# A nanobody against a Triparma glutaredoxin domain

The target was a glutaredoxin domain-containing protein from Triparma, possibly just one domain of the full protein. The site lay near the C-terminal end of the sequence, on a mostly helical surface with neighbouring strand and loop residues.

Target sequence: MQEKGCEVQQLLQIPVSSQMGGTTNQMGGTTSSTIENPTSFVSEKLESEKAVLFSKSYCPSCRATKKLLDGLGMDYDLYELDSFGEPRNGPVQQALQKHSGIVSTPQLFFKGSFIGDNSQLQRMGGEKIKAALR

Starting nanobody (VHH) sequence: QVQLQESGGGLVQAGGSLRLSCKASGITLSRYYMTWYRQAPGKERELVALIMNNGSTTTVDSVKGRFTISRDNVQNTVYLEMNNLKPEDTAVYYCNAFLVISGDEYWGQGTQVTVSS

This is the structural model for those sequences.
Amino acid sequence: MQEKGCEVQQLLQIPVSSQMGGTTNQMGGTTSSTIENPTSFVSEKLESEKAVLFSKSYCPSCRATKKLLDGLGMDYDLYELDSFGEPRNGPVQQALQKHSGIVSTPQLFFKGSFIGDNSQLQRMGGEKIKAALR
Amino acid sequence: QVQLQESGGGLVQAGGSLRLSCKASGITLSRYYMTWYRQAPGKERELVALIMNNGSTTTVDSVKGRFTISRDNVQNTVYLEMNNLKPEDTAVYYCNAFLVISGDEYWGQGTQVTVSS
Repeated sequence: MQEKGCEVQQLLQIPVSSQMGGTTNQMGGTTSSTIENPTSFVSEKLESEKAVLFSKSYCPSCRATKKLLDGLGMDYDLYELDSFGEPRNGPVQQALQKHSGIVSTPQLFFKGSFIGDNSQLQRMGGEKIKAALR
Repeated sequence: QVQLQESGGGLVQAGGSLRLSCKASGITLSRYYMTWYRQAPGKERELVALIMNNGSTTTVDSVKGRFTISRDNVQNTVYLEMNNLKPEDTAVYYCNAFLVISGDEYWGQGTQVTVSS
């Protein structure tokens, strides 16, 4: 699997001249998150008895993981971090990093344990994923 | 160079117990997902039990409560404790080591378990 992490492709194309003096670089609308306590947000979601997928909706690796899990019939809670205004490598991703060791999305957790990112899940294959999520 | 050597199989009466061992050389087991699979004659190989690199374990429903997977990092060995054995547990049991980060995968040669009624 040759999927890249999501931090590479979310940069918006902003002309250099539009960033000078008279304009802001807030055209992306995602420079801040609406989540006031990222550490608590993550800790709460990781207490679930279900698998939990942290994702960004625009990320190809995140879409591949959702396709894989859906195709296997796995039951999981989905948190699209961009819908909360999470910026690139934002505070929720930094809180996730303390649990998984990575900052990129996607990240799949089950009963508080990090299971894998997209590349790791694709390598595991369906049988091992089903066993890991039982 | 990497070897997984299963042992502990044999013939046992229904209701009996067996302990399978899978001793590894050439790898450090604690870094791997370790899995027991089984294959009965004429059937597809199926996953029976998994121990993840973080130590979490699971078993499939058909053996839940009867089989337990465990790992001994000092002996570099994975075990499958099989209790209350049934004739349908008759199969060749295979040990599998899978390193998630690289996709490296190794198989043992298998050990026969035969449960007579």

Residues are numbered sequentially along each chain, without an antibody scheme. All structures and outcomes here were computed, so experiments might tell a different story.

In the starting model, the binder's Tyr33, Phe98 and Val100 gathered around target Met124, while its Tyr37, Asn96 and Glu105 made polar contacts with target Lys128. Binder Leu47, Leu50, Met52 and Thr58 covered the patch around target Ala131 and Ala132. A script chose the swaps, making each step on the running best.

## CDR2 and the target's C-terminus

The first step, Ser56Arg + Ser102Asn, was strongly favored by the calculation, and both swaps were kept. In CDR2, Ser56 had only grazed target Ser113. The longer arginine lay against target Phe110 and Lys111, despite the lysine's like charge, and hydrogen-bonded to the backbone of Ala132 and Arg134. In CDR3, residue 102 hardly reached target Arg123 before or after. The contacts pointed to the arginine, although this step could not separate the two swaps.

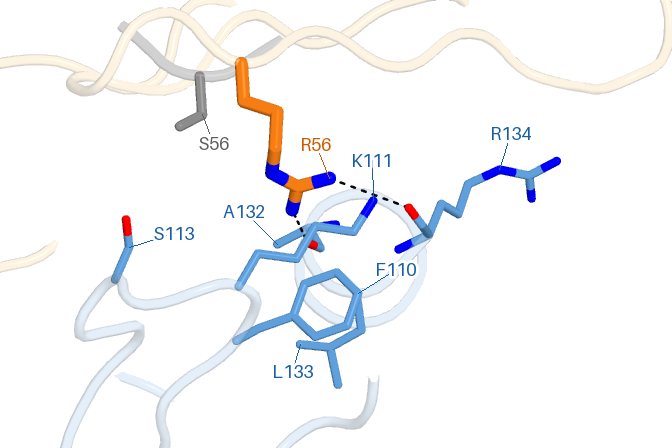
Ser56Arg near target Phe110, Lys111, Ala132 and Arg134, with the old side chain gray, the new one orange and target residues blue. These views use one predicted model apiece and draw its polar contacts as dashes; the description keeps to bonds found in a majority of the models.

Thr58Ser brought a further predicted gain and joined the running best. This CDR2 residue kept its hydrogen bond to the backbone of target Ala131 and its contact with Arg134, but without the methyl group it stopped packing against Ala131. Binder Arg56 also lost its packing against target Lys111 and its bond to Arg134. These losses did not explain the gain, though a smaller residue may have sat more easily against the target backbone.

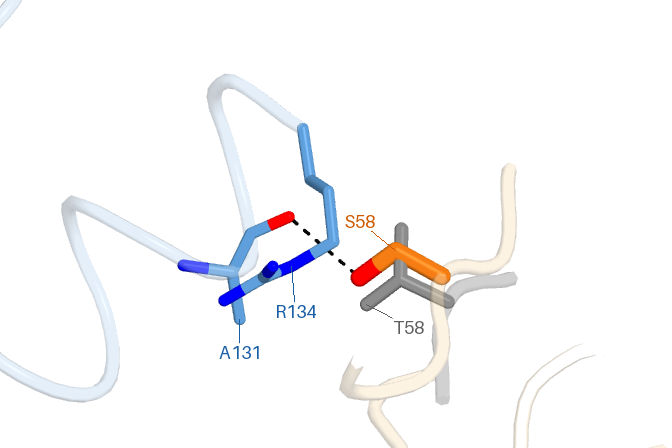
Thr58Ser beside target Ala131 and Arg134.

Arg56Thr scored below the running best, so the arginine stayed. Threonine made no lasting contact, giving up both target Phe110 and the backbone bond to Ala132, although binder Ser58 gained packing against target Ala131. The position probably needed arginine's reach, which supported a role for it in the first step.

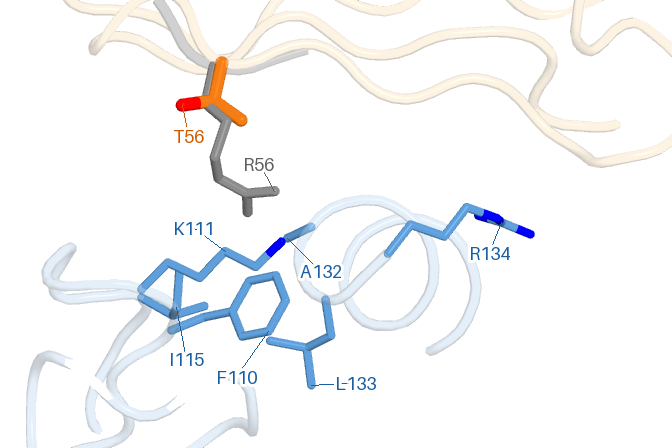
Arg56Thr with target Phe110, Lys111 and Ala132.

## CDR3 along target Gln120 and Arg123

Gly103Trp was predicted to impair binding severely and was discarded. Glycine had only brushed target Arg123. The indole rested against Ser119 and Arg123, but the backbone hydrogen bond from binder Ile101 to that arginine disappeared. The added bulk, or the loss of glycine's conformational freedom, may have distorted the loop.

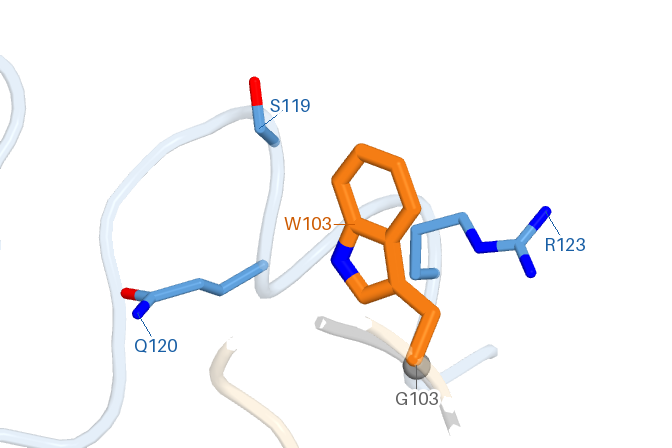
Gly103Trp beside target Ser119, Gln120 and Arg123.

Ile101Thr left the modelled interaction about the same and was not adopted. Both residues made a backbone hydrogen bond with target Arg123, which suggested that the side chain at this position mattered little.

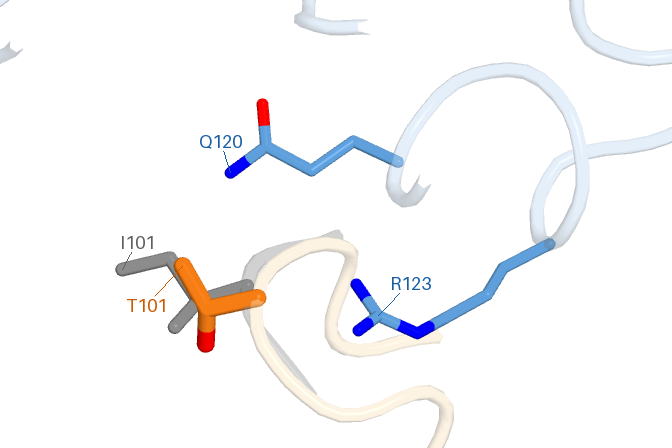
Ile101Thr near target Gln120 and Arg123.

With Val100Leu + Asn102Trp, the modelled interaction got weaker, and neither swap was retained. Leucine preserved valine's contact with target Gln120 and the backbone bond to Arg123, but lost Met124. Tryptophan at 102, like asparagine, merely skimmed target Arg123. Losing the methionine contact was a plausible cause, but a cost from the tryptophan could not be excluded.

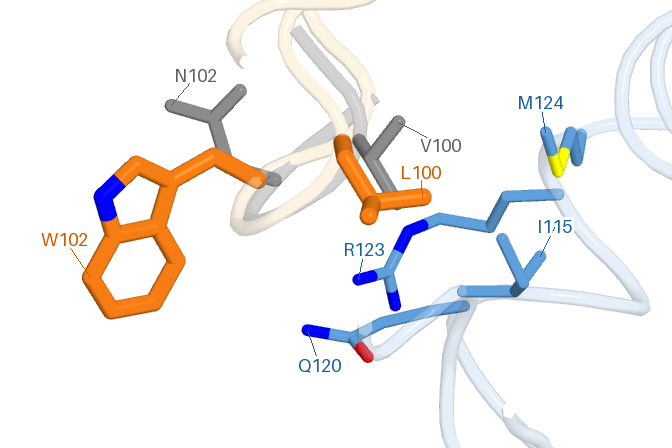
Val100Leu + Asn102Trp with target Gln120, Arg123 and Met124.

## CDR1 facing target Met124

Tyr33Trp was predicted to improve binding and became part of the running best. Tyrosine had leaned on target Met124 alone, whereas tryptophan also reached Ile115 on the strand and the helical Ala132. Its broader ring system probably covered this hydrophobic patch more completely.

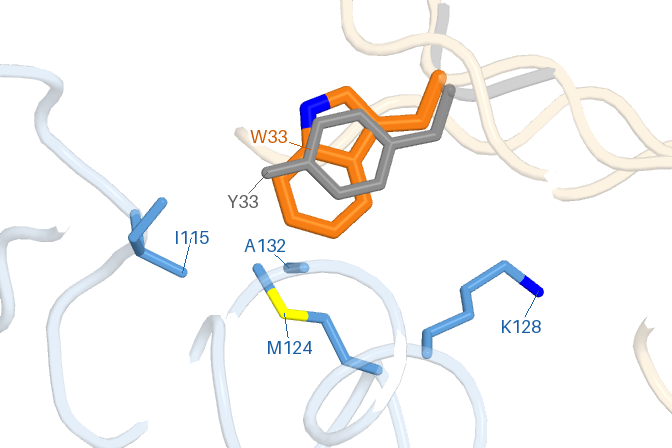
Tyr33Trp among target Ile115, Met124, Lys128 and Ala132.

## CDR2 from target Ser113 to Arg134

Asn54His scored level with the running best, and asparagine remained. Histidine maintained the hydrogen bond to target Ser113 and added some packing against it, with no evident benefit. Either polar side chain seemed able to partner the serine.

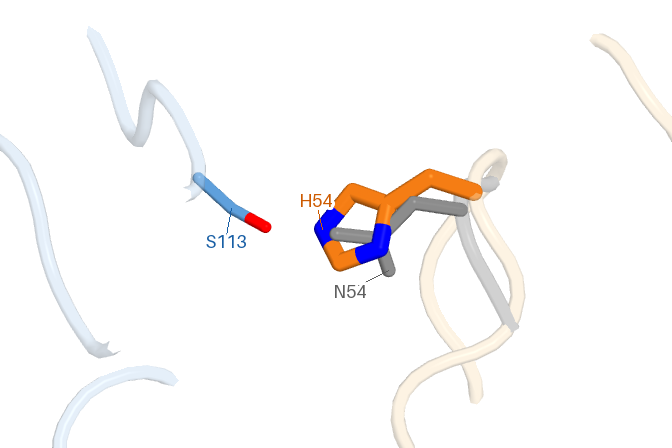
Asn54His next to target Ser113.

Thr59Leu made no appreciable difference to the prediction and was left out. Both side chains were at the very limit of contact with target Arg134, so leucine's hydrophobic surface presumably had nothing to cover.

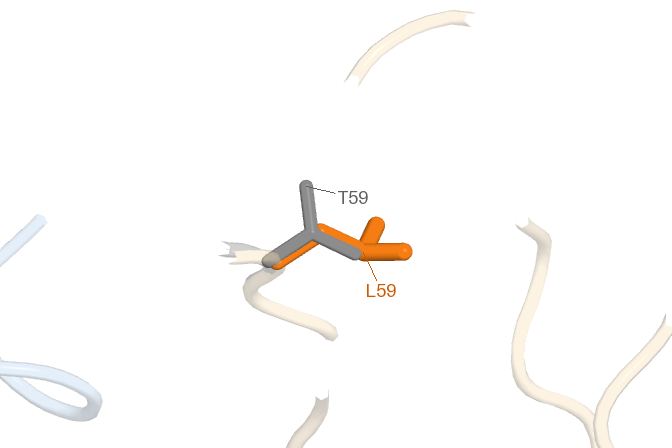
Thr59Leu, with no target residue close enough to be drawn.

Ser58Leu + Asn102His produced a large predicted loss and was rejected. Beforehand, Ser58 had bonded to the backbone of target Ala131, and Asn102 in CDR3 had scarcely met target Arg123. Afterwards the binder could not be placed reliably, so there were no new contacts to interpret. Replacing a small hydroxyl-bearing residue with leucine could have removed the bond and crowded the helix, but neither swap was tested alone.

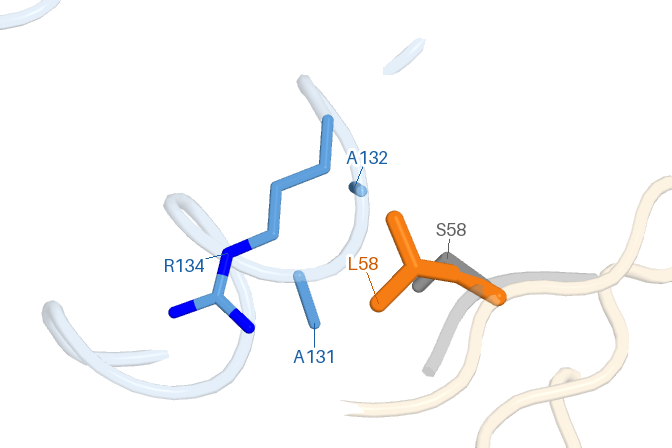
Ser58Leu with target Ala131, Ala132 and Arg134.

The calculation was indifferent to Thr59Tyr, which was not carried forward. Tyrosine engaged target Arg134 no more than threonine had. Elsewhere, binder Ser58 gained packing against target Ala131, while binder Trp33 lost target Ile115. With three quite different side chains performing alike, position 59 looked peripheral.

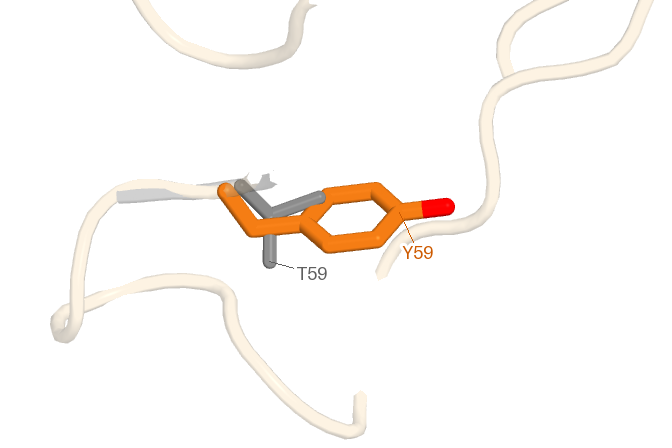
Thr59Tyr, with no target residue near enough to appear.

## CDR3 at target Gln120 and Met124

Val100Tyr was disfavored by the calculation, so valine stayed. Tyrosine retained the contacts with target Gln120 and Met124 and made a backbone bond to Arg123, which valine no longer showed in the running best. However, binder Trp33 lost its contact with target Ile115. That contact had also vanished without penalty in the previous step, so crowding by the large ring was perhaps the likelier explanation.

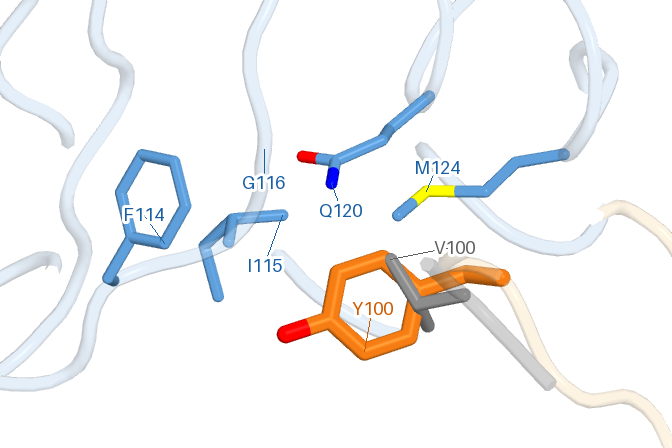
Val100Tyr among target Ile115, Gln120 and Met124.

Ile101Asn gave neither a predicted gain nor a loss and was set aside. Isoleucine by now made only glancing contact with target Gln120 and Arg123, and asparagine restored the backbone bond to Arg123. That bond alone apparently counted for little, so its loss was unlikely to be the whole story for Gly103Trp.

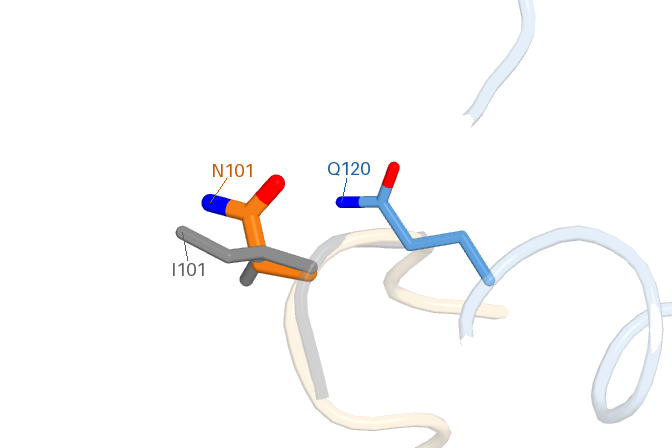
Ile101Asn near target Gln120.

Val100Ala scored about even with the running best, which was left unchanged. Alanine still reached target Gln120 and Met124, and it added the backbone bond to Arg123. A small side chain seemed sufficient here, whereas both designs with larger ones had fared worse.

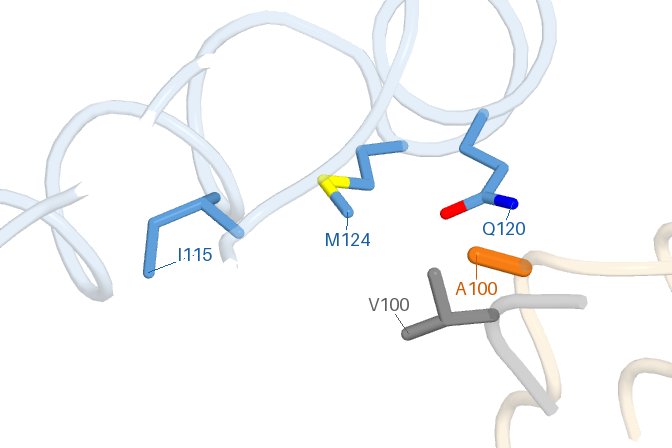
Val100Ala with target Ile115, Gln120 and Met124.

## The helical face from target Met124 to Ala132

Leu50Thr made the modelled interaction much weaker and was dropped. This CDR2 leucine had covered target Ala131 and Ala132, while threonine only grazed Ala131. New packing by binder Ser58 against that alanine did not compensate. Because alanines project so little from a helix, the binder probably had to supply the nonpolar reach.

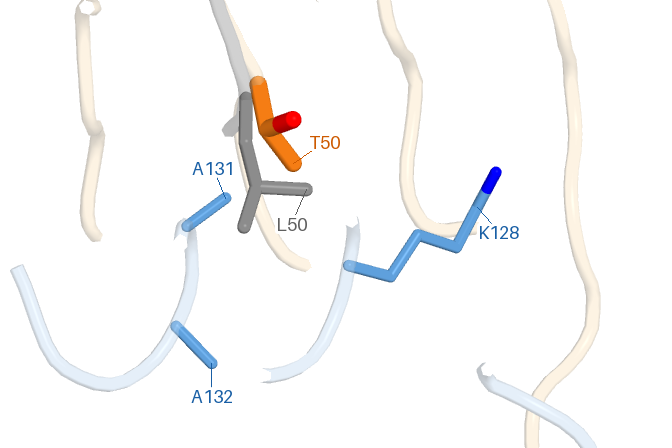
Leu50Thr facing target Lys128, Ala131 and Ala132.

Predicted binding was essentially unchanged by Phe98Tyr, and phenylalanine was kept at this CDR3 position. The tyrosine ring still lay against target Met124 and Lys128, trading contact with Arg123 for a hydrogen bond to the Met124 backbone. The hydroxyl appeared to be tolerated without adding much.

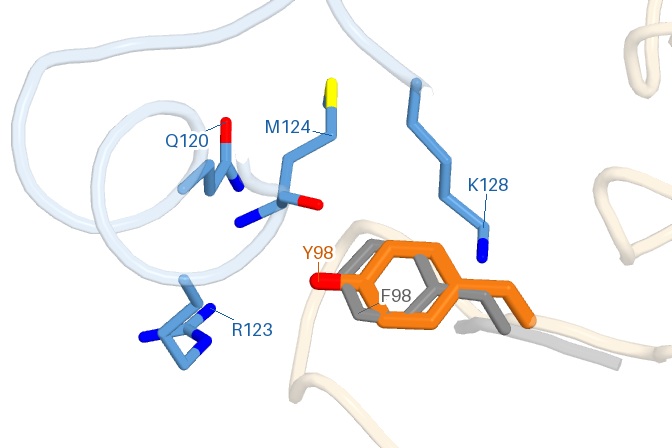
Phe98Tyr beside target Arg123, Met124 and Lys128.

Phe98Arg scored far below the running best and was not taken up. Arginine hydrogen-bonded to target Gln120 but gave up the ring's packing against Arg123, Met124 and Lys128. Binder Tyr37 also lost its bond to target Lys128, and binder Val100 came away from target Gln120 and Met124. New contacts from the binder's Ser58 and Asn102 did not offset this. A positive charge was probably a poor substitute for an aromatic ring between two basic target residues.

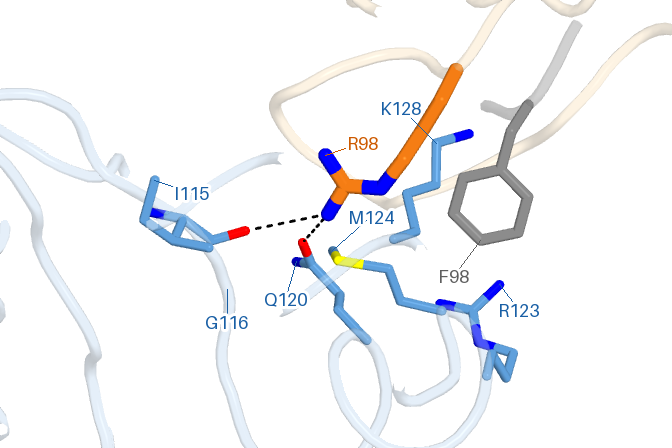
Phe98Arg among target Gln120, Arg123, Met124 and Lys128.

Leu50Val + Ser at 102, written Leu50Val + Asn102Ser, was heavily disfavored by the calculation, and neither swap was kept. Valine lost leucine's packing against target Ala131 and Ala132, only brushing the former, while residue 102 remained marginal to target Arg123. The swaps were not separated, but the resemblance to Leu50Thr suggested that position 50 needed length as well as hydrophobicity.

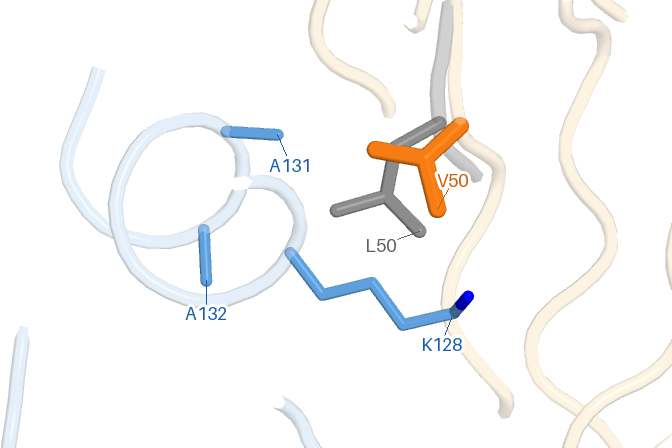
Leu50Val opposite target Lys128, Ala131 and Ala132.

## The whole interface

The best design overall carried Tyr33Trp + Ser56Arg + Thr58Ser + Ser102Asn. It scored far above the start, and its interface was predicted with confidence.

Final sequence: QVQLQESGGGLVQAGGSLRLSCKASGITLSRYWMTWYRQAPGKERELVALIMNNGRTSTVDSVKGRFTISRDNVQNTVYLEMNNLKPEDTAVYYCNAFLVINGDEYWGQGTQVTVSS

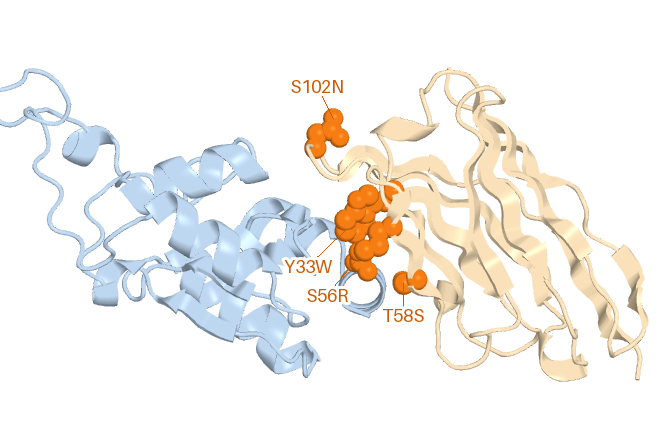
The final complex, with the target pale blue, the binder pale orange and the side chains that differ from the start as orange spheres.

The predictions favored a closely fitted hydrophobic centre. On the binder, that meant tryptophan at 33 spanning target Ile115, Met124 and Ala132, leucine at 50 over the two alanines, phenylalanine or tyrosine at 98, and a small residue such as valine or alanine at 100. Binder Tyr37, Asn96 and Glu105 held target Lys128 through hydrogen bonds and a salt bridge, and binder Leu47 lay along the same helix, though none of these four was varied.

In CDR2, the calculation preferred a long arginine at 56, reaching target Phe110 and the C-terminal backbone, and a small serine at 58, bonded to the backbone of target Ala131. Binder positions 54, 59 and 101 tolerated the swaps tried, while 102 made little contact and was never changed alone. The things to avoid, by these predictions, were short side chains at 50 or 56, a positive charge at 98, and bulk at 100, at 103 and probably at 58.